Engineer: The target is acyl carrier protein, with this sequence: MDEAAVMNVIAEQLNVSADTLTHDTVFADLGADSLDLFQIISALEETFDMEFDNDEAEKIKTIGDAIDYIKNVLEN

The starting nanobody is: QVQLVETGGGLVQPGGSLRLSCTASGFTLSSYDMYWVRQAPGKGLEWLSGIRSKSGKISYARSVKGRFTISRDNAKNTLYLQMNSLQPDDTAVYFCVKIELDPNGRISVDYWGQGTQVTVSS

Here is the predicted structure of the unmutated complex.
Amino acid sequence: MDEAAVMNVIAEQLNVSADTLTHDTVFADLGADSLDLFQIISALEETFDMEFDNDEAEKIKTIGDAIDYIKNVLEN
Amino acid sequence: QVQLVETGGGLVQPGGSLRLSCTASGFTLSSYDMYWVRQAPGKGLEWLSGIRSKSGKISYARSVKGRFTISRDNAKNTLYLQMNSLQPDDTAVYFCVKIELDPNGRISVDYWGQGTQVTVSS
């Protein structure tokens, strides 16, 4: 699983530098609104060819949360 | 000519219900991810619900789950949002949106409807 790919997807969707992103970064602190978050999730689903469970996706608050979720889905 | 036309908004009392319709022209609605979003006065956009074109998976924002129901009628090329138990905080302009996925995996709103006003007031 390529964590750099996750950072790049988020950076492109939010128009921010990937260099500013860490596992502890909170999506809300980047100014992401509800639509931004859903667009990020959709882009991650396409990038990793997976589907997020909607209820689990709403529990994702940090970039690390997203990475952990993707790892669990892809390893299962 | 791509068009999205929302109808069904209006004034309702708290606890009331409305059904919004979004009729698409110029494209096949079921071939694209379609979302409902809203914008309250002076606030940003809020994603509410969506249907995935590939899987048909339906998703809801926590704020509306259990109260709103998204559906579509592919024969009529129309997306619906059934809204129950409406509260004043649901007052907003409601839009249906068509999502585009570019080859780089970036997701963006390709087309917006005109919007339909929903006002919940006693």

Analyst: All the structures and binding effects we discuss are computed predictions, not laboratory measurements.

Engineer: Numbering sequentially along each chain, the first candidate changes binder Arg52 to His, Lys57 to Tyr, Gly105 to Trp and Ile107 to Gln. In CDR2, Arg52 salt-bridges target Glu45 and Lys57 hydrogen-bonds to the target's Phe52 backbone. In CDR3, Gly105 grazes target Gln13 and Ala43, while Ile107 rests against target Gln39, Ser42 and Ala43. Would it bind better or worse than its parent, the starting design?

Analyst: Worse, by prediction. No reliable pose emerges, so the new contacts are unknown. Removing two positive charges beside an acidic surface may contribute.

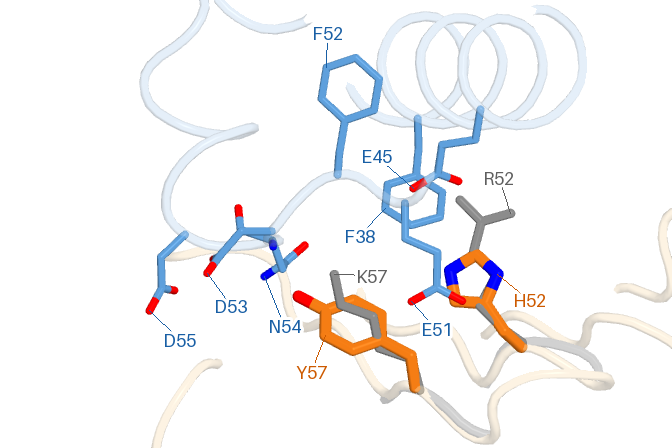
Arg52 to His and Lys57 to Tyr are laid onto the parent's pose near target Glu45 and Phe52, with old side chains gray, new ones orange and target residues blue. Only one of the repeated predictions is pictured each time, with dashes for its possible hydrogen bonds; only those that persist from model to model count as bonds in the text.

Engineer: Assume we introduce Arg52 to His, Ser55 to Asp and Leu101 to Tyr. Arg52 pairs with target Glu45, Ser55 hydrogen-bonds to target Glu51, and Leu101 in CDR3 leans on target Glu46. Is binding predicted to drop?

Analyst: Yes, it is, and the candidate has no dependable placement. Asp55 would put a negative charge near target Glu51, possibly compounding the loss of arginine.

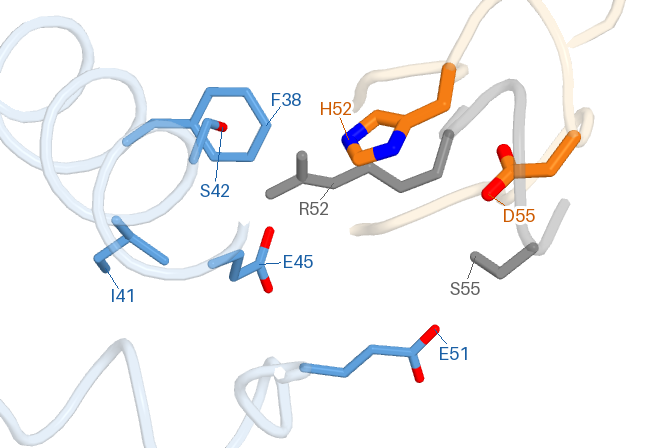
Arg52 to His and Ser55 to Asp appear with target Glu45 and Glu51.

Engineer: Next come Arg52 to Val, Lys54 to His and Ile107 to Met. Arg52 bridges to target Glu45, Lys54 brushes target Glu46, and Ile107 covers target Gln39, Ser42 and Ala43. Is my colleague right to expect poorer binding?

Analyst: Yes, the prediction agrees. The pose is uncertain, but valine cannot form a salt bridge, which may explain part of the loss.

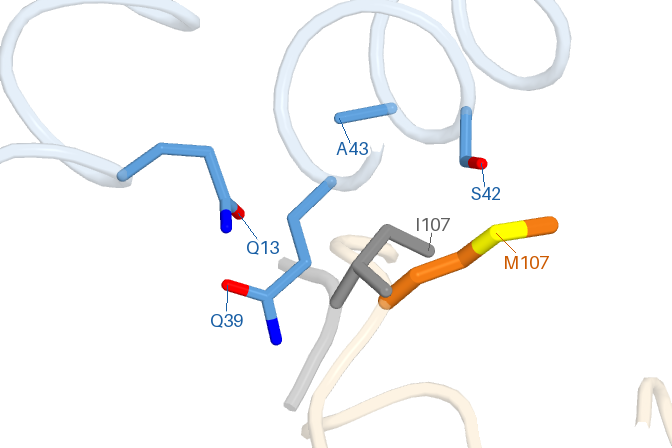
Ile107 to Met is overlaid on the parent's pose beside target Gln39, Ser42 and Ala43.

Engineer: Should Arg52 to His, Ser59 to Ala and Gly105 to Phe go into affinity maturation? Arg52 pairs with target Glu45, Ser59 sits against target Phe38 and Asn54, and Gly105 skims target Gln13 and Ala43.

Analyst: No; they seem to undermine predicted binding, and no convincing complex forms. Histidine is shorter than arginine and mostly neutral, so it probably replaces that charge pair poorly.

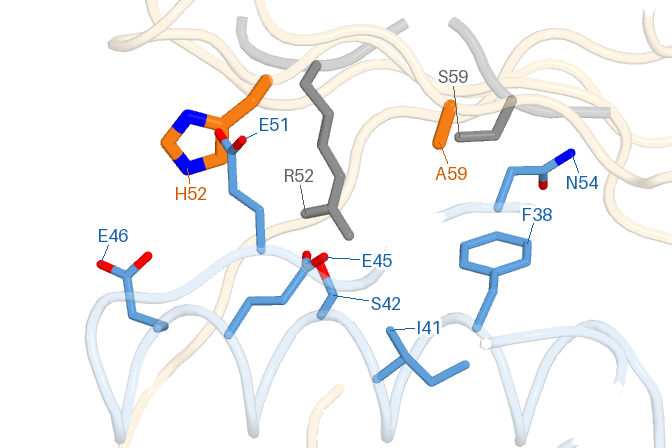
Arg52 to His and Ser59 to Ala are shown with target Phe38, Glu45 and Asn54.

Engineer: What do Arg52 to Leu, Ser59 to Arg and Arg106 to Lys do to the strength of the complex? The existing arginines salt-bridge target Glu45 and Glu12 respectively, and Ser59 touches target Phe38 and Asn54.

Analyst: They are predicted to weaken it, leaving no trustworthy pose, so the starting design remains the parent. Every candidate so far loses Arg52, which suggests it matters, though none changes it alone.

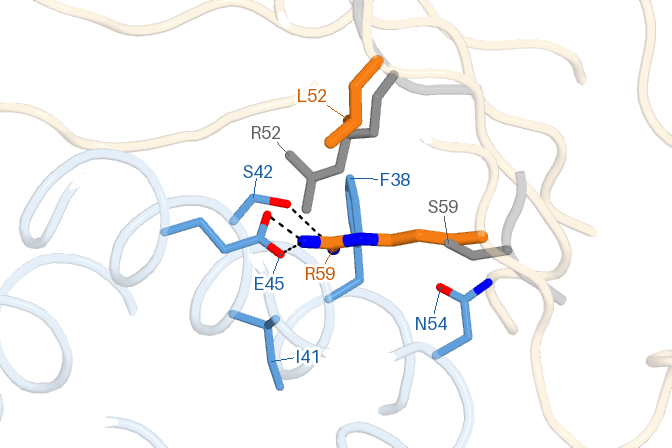
Ser59 to Arg and Arg52 to Leu appear near target Phe38, Glu45 and Asn54.

Engineer: Take Asn104 to Gly and Ile107 to Ser, both in CDR3. Asn104 has no stable contact, while Ile107 lies against target Gln39, Ser42 and Ala43. Would this bind better or worse than the parent?

Analyst: Better, in the prediction, and it becomes the parent. Gly104 grazes target Thr47, and Ser107 stays against target Gln39 while adding a backbone hydrogen bond to target Gln13. Elsewhere, binder Tyr35 and Val37 meet target Leu35, and binder Leu45 gains a backbone hydrogen bond to target Asp33. A less bulky, more flexible loop may let the whole face settle.

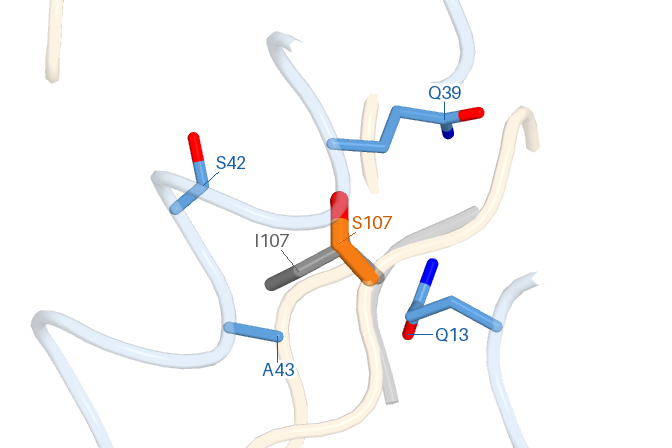
Ile107 to Ser is shown with target Gln13, Gln39, Ser42 and Ala43.

Engineer: Suppose the binder takes Asp33 to Tyr, Lys57 to Arg, Ile58 to Arg and Leu101 to Phe. Its Asp33, in CDR1, has no lasting contact. Lys57 salt-bridges target Glu51 and hydrogen-bonds to the target's Phe52 backbone, Ile58 brushes target Asn54, and Leu101 touches target Ser42 and Glu46. Is binding predicted to drop?

Analyst: No, it's predicted to rise, and all four edits carry forward. Tyr33 rests on target Ser42 and hydrogen-bonds to target Glu45, while Phe101 spans target Ser42, Ala43 and Glu46. Arg57 keeps the salt bridge, Arg52 takes over the backbone bond, and Arg58 makes no stable contact. The recent Val37 and Leu45 gains disappear. Aromatic coverage of the helix and a more positive charge plausibly help, but their shares cannot be separated.

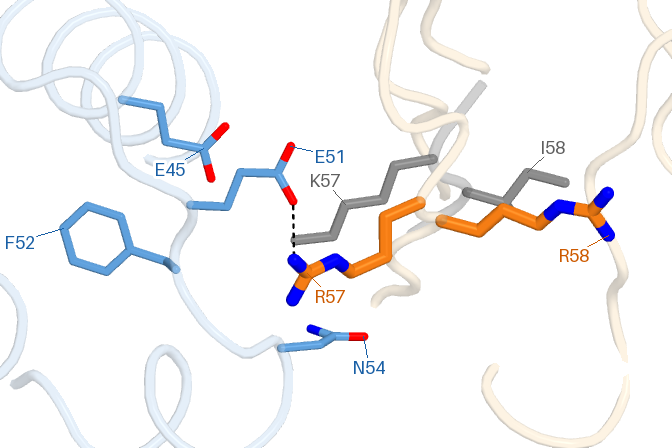
Lys57 to Arg and Ile58 to Arg appear with target Glu51, Phe52 and Asn54.

Engineer: Now consider Ser59 to Thr, Arg106 to Tyr and Ser107 to Leu. Ser59 only skims target Asn54, as Arg106 does target Glu12 and Gln13. Ser107 has its backbone bond to target Gln13 and touches target Gln39 and Ala43. My colleague expects poorer binding; do you?

Analyst: Yes, predicted binding is far poorer. Thr59 meets target Asn54, Tyr106 moves onto target Asn8 and Val9, and Leu107 onto target Glu12. Binder Asp110 gains a hydrogen bond to target Gln39, but binder Tyr35 and Trp47 lose theirs to the target. The bulkier loop may pull the central interface out of register.

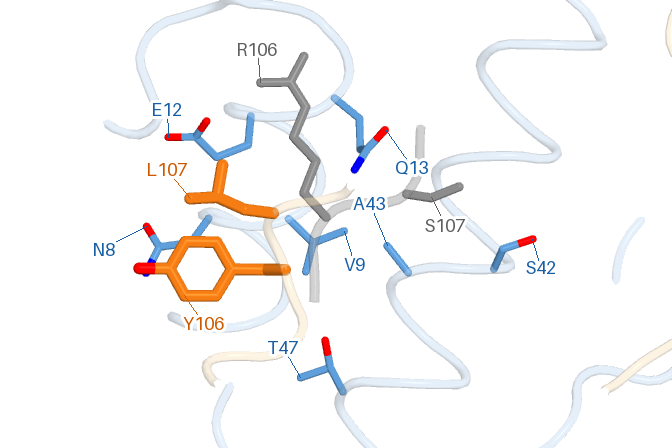
Arg106 to Tyr and Ser107 to Leu are drawn with target Asn8, Val9, Glu12 and Gln13.

Engineer: Should Arg57 to Glu, Ser59 to Asp and Phe101 to Leu enter affinity maturation? Arg57 pairs with target Glu51, Ser59 grazes target Asn54, and Phe101 covers target Ser42, Ala43 and Glu46.

Analyst: No; computed binding falls sharply, with no credible pose. Leu101 is tolerated in earlier parents, so I suspect repulsion between the added carboxylates and this acidic target.

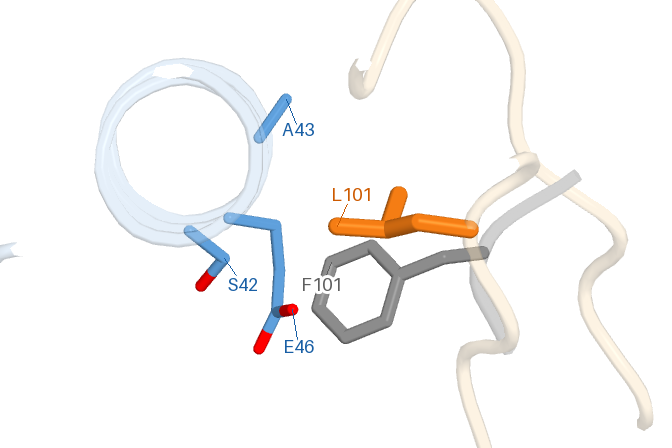
Phe101 to Leu appears beside target Ser42, Ala43 and Glu46.

Engineer: How do Phe101 to Arg and Ser108 to Asn affect the complex's strength? Phe101 lies across target Ser42, Ala43 and Glu46, and Ser108 just reaches target Gln39.

Analyst: They greatly weaken it in the prediction, and the placement is unresolved. Positive charge may not help everywhere: position 101 could need hydrophobic packing, though Asn108 might also be responsible.

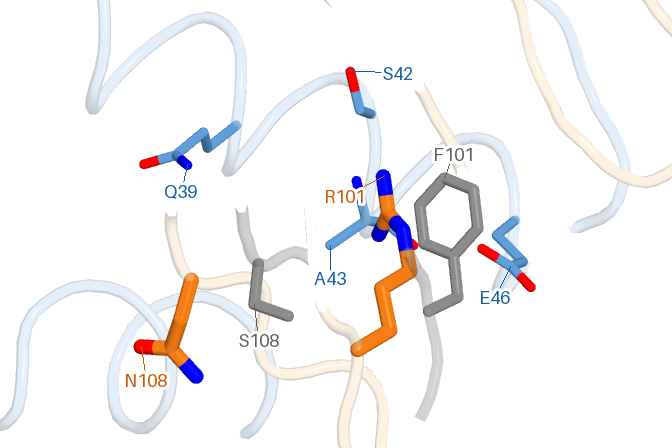
Phe101 to Arg and Ser108 to Asn are shown with target Gln39, Ser42, Ala43 and Glu46.

Engineer: Another candidate has Tyr35 to Asp, Phe101 to Tyr, Gly104 to Lys and Ser107 to Asp. Tyr35, in CDR1, nestles against target Leu35 and Phe38, hydrogen-bonding to the latter's backbone and to target Ser42. Phe101 covers target Ser42, Ala43 and Glu46, Gly104 brushes target Thr47, and Ser107 contacts target Gln13, Gln39 and Ala43. Better or worse than the parent?

Analyst: Far worse, by prediction, without a reliable structure to inspect. Replacing an aromatic ring with a charge at a hydrophobic patch is one likely cost.

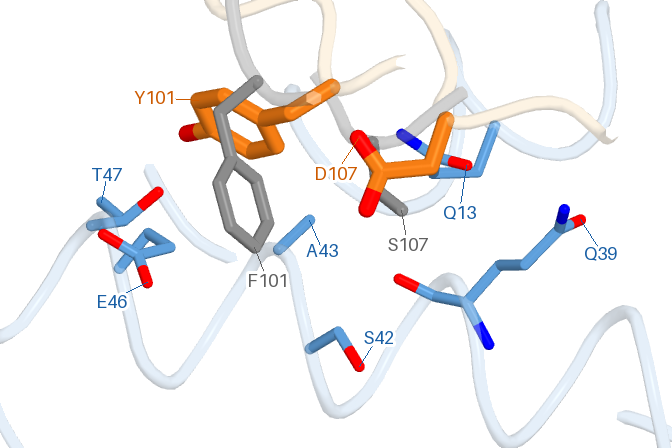
Phe101 to Tyr and Ser107 to Asp appear with target Gln13, Gln39, Ala43 and Glu46.

Engineer: Assume instead Tyr35 to Phe, Phe101 to Arg and Gly104 to Ala, starting from those same contacts. Is binding predicted to drop?

Analyst: Yes, steeply, and again no pose is dependable. Phenylalanine lacks the hydroxyl that Tyr35 offers for hydrogen bonding. However, Arg101 also appears in another large predicted loss, so the hydroxyl cannot take sole blame.

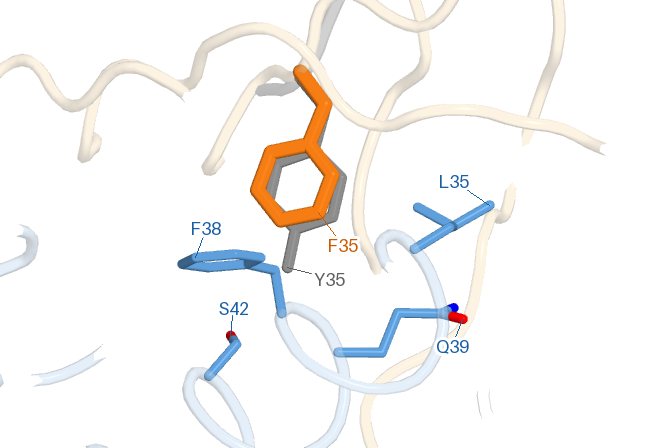
Tyr35 to Phe is drawn with target Leu35, Phe38 and Ser42.

Engineer: Consider Tyr32 to His in CDR1, with Pro103 to Gly and Asp110 to Thr in CDR3. None of the old residues consistently touches the target. Is it true, as my colleague thinks, that this binds more poorly?

Analyst: No, it is predicted to bind more strongly and becomes the parent. His32 and Gly103 make no stable contact, and Thr110 merely grazes target Gln39. Binder Ser108 gains hydrogen bonds to target Gln13 and Gln39, while Ser107 trades its bond to target Gln13 for contact with target Glu12. Binder Tyr35 loses its packing against target Phe38, and binder Arg62 its salt bridge to target Glu58. The benefit looks indirect, perhaps from loop rearrangement or reduced negative charge.

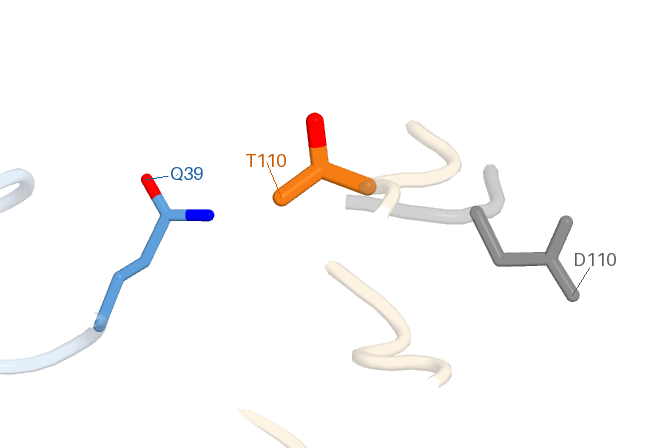
Asp110 to Thr appears beside target Gln39.

Engineer: Do Arg52 to Leu and Glu100 to Asp belong in affinity maturation? Arg52 now salt-bridges target Glu45 and Glu51 and hydrogen-bonds to the target's Phe52 backbone. Glu100 has no regular partner.

Analyst: No; they severely undermine predicted binding. Leu52 scarcely reaches target Glu45, and Asp100 finds no partner. Binder Tyr33 and Ser108 also lose hydrogen bonds to target Glu45 and Gln39 respectively. Arginine probably anchors a polar network that leucine cannot support.

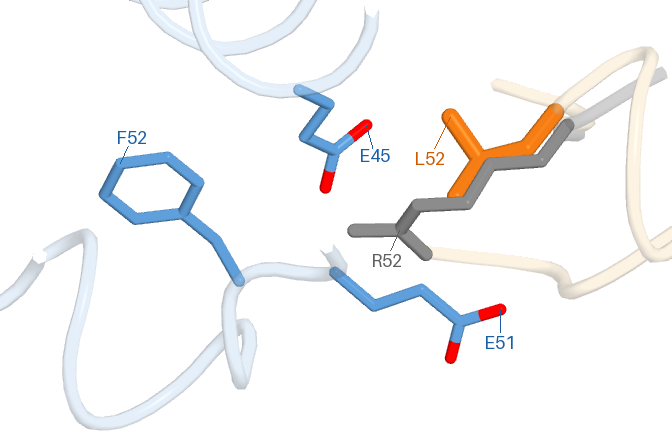
Arg52 to Leu is shown with target Glu45, Glu51 and Phe52.

Engineer: What happens to the complex's strength with Arg52 to Lys, Ser59 to Arg, Gly105 to Tyr and Arg106 to Asn? Arg52 holds that network, Ser59 touches target Asn54, Gly105 makes a backbone hydrogen bond to target Thr47, and Arg106 skims target Asn8, Val9 and Glu12.

Analyst: It is predicted to fall greatly. Lys52 keeps only target Glu51, while Arg59 takes over the bonds to target Glu45 and Phe52. Tyr105 shifts to target Asn8, and Asn106 brushes target Ala43. Both glutamates still have partners, so the contacts do not fully explain the loss; a displaced CDR3 may contribute.

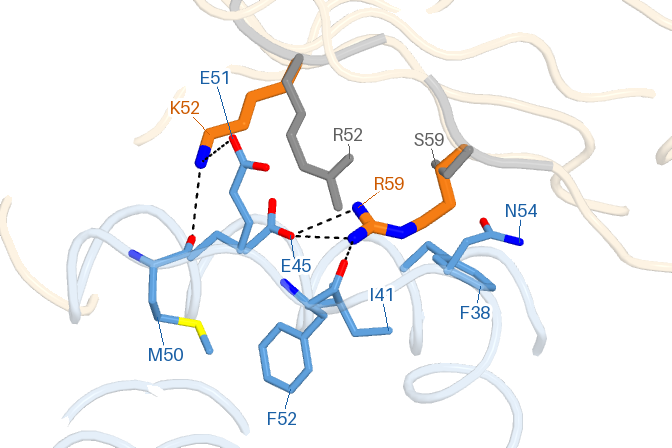
Arg52 to Lys and Ser59 to Arg appear with target Glu45, Glu51, Phe52 and Asn54.

Engineer: Take Leu29 to Ile, Tyr33 to Asn, Gly56 to Asp and Thr110 to Ser. Tyr33 lies against target Ser42 and hydrogen-bonds to target Glu45, Thr110 grazes target Gln39, and the others lack stable contacts. Would this candidate bind the target better or worse than the parent?

Analyst: Much worse, as modelled. None of the new residues engages the target steadily. Despite a new salt bridge from binder Lys54 to target Glu46, Tyr35 loses contacts with target Leu35 and Phe38, and Arg52 its bridge to target Glu51. The Tyr33 ring may help seat its neighbours.

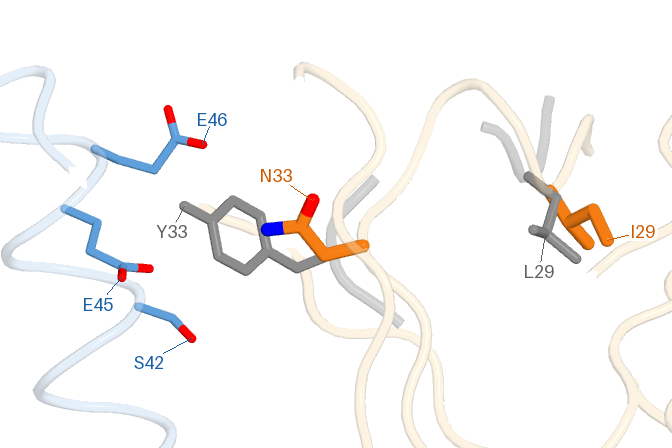
Tyr33 to Asn and Leu29 to Ile are drawn with target Ser42, Glu45 and Glu46.

Engineer: Suppose we introduce His32 to Tyr, Tyr33 to Glu and Gly103 to Pro. Only Tyr33 has steady contacts, with target Ser42 and Glu45. Is binding predicted to drop?

Analyst: Yes, heavily, so the parent stays. Glu33 hydrogen-bonds to target Ser42 but sits near the like charge of target Glu45. Arg52 loses its bridge to target Glu51, and Ser108 its bond to target Gln39. Repulsion is plausible, though reversing two earlier edits may also hurt.

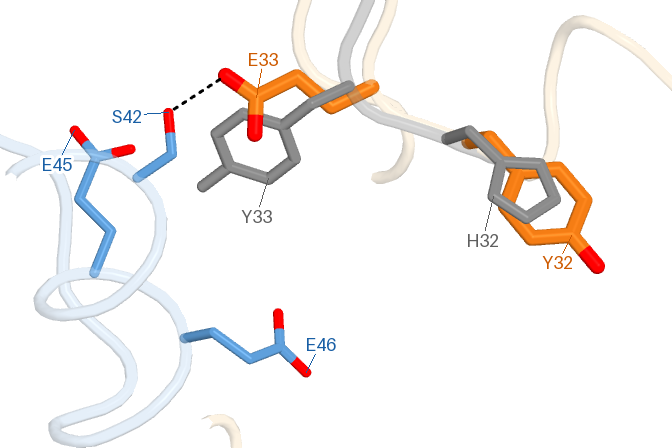
Tyr33 to Glu and His32 to Tyr appear with target Ser42, Glu45 and Glu46.

Engineer: Which design comes out best overall?

Analyst: The current parent: QVQLVETGGGLVQPGGSLRLSCTASGFTLSSHYMYWVRQAPGKGLEWLSGIRSKSGRRSYARSVKGRFTISRDNAKNTLYLQMNSLQPDDTAVYFCVKIEFDGGGRSSVTYWGQGTQVTVSS

It carries Tyr32 to His, Asp33 to Tyr, Lys57 to Arg, Ile58 to Arg, Leu101 to Phe, Pro103 to Gly, Asn104 to Gly, Ile107 to Ser and Asp110 to Thr. Its predicted binding is far better than the starting design's, with moderate confidence in the modelled interface.

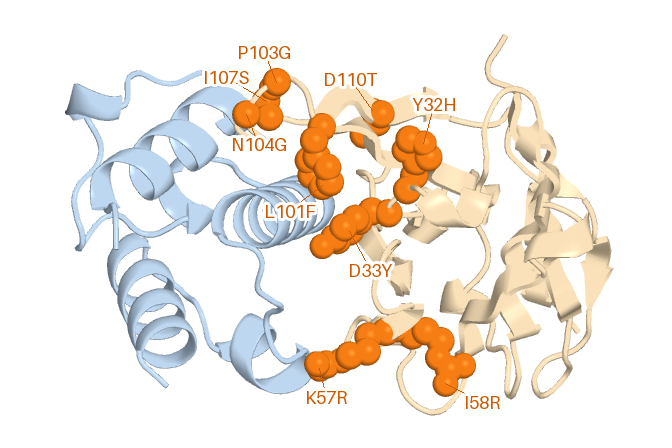
The final complex shows the target in pale blue and the binder in pale orange, with side chains that differ from the start as orange spheres.

Engineer: What does this target want from a binder?

Analyst: The predictions favor aromatic side chains along its central helix: binder Tyr35, Trp47 and Trp112 around target Leu35 and Phe38, and binder Tyr33 and Phe101 over the stretch from target Ser42 to Glu46. Both tyrosines also supply hydrogen bonds. The predictions also favor positive partners for the acidic edge, above all Arg52 for target Glu45 and Glu51, supported by Arg57 at target Glu51 and Lys65 at target Asp55. In CDR3, they favor glycines at 103 to 105 and serines at 107 and 108, with Ser108 bonding to target Gln13 and Gln39.

They disfavor replacing Arg52, placing acids at binder positions 33, 35, 55, 57 or 59, putting arginine at 101, and adding bulk at 105 or 107. Since every candidate combines edits, each of these preferences remains an inference.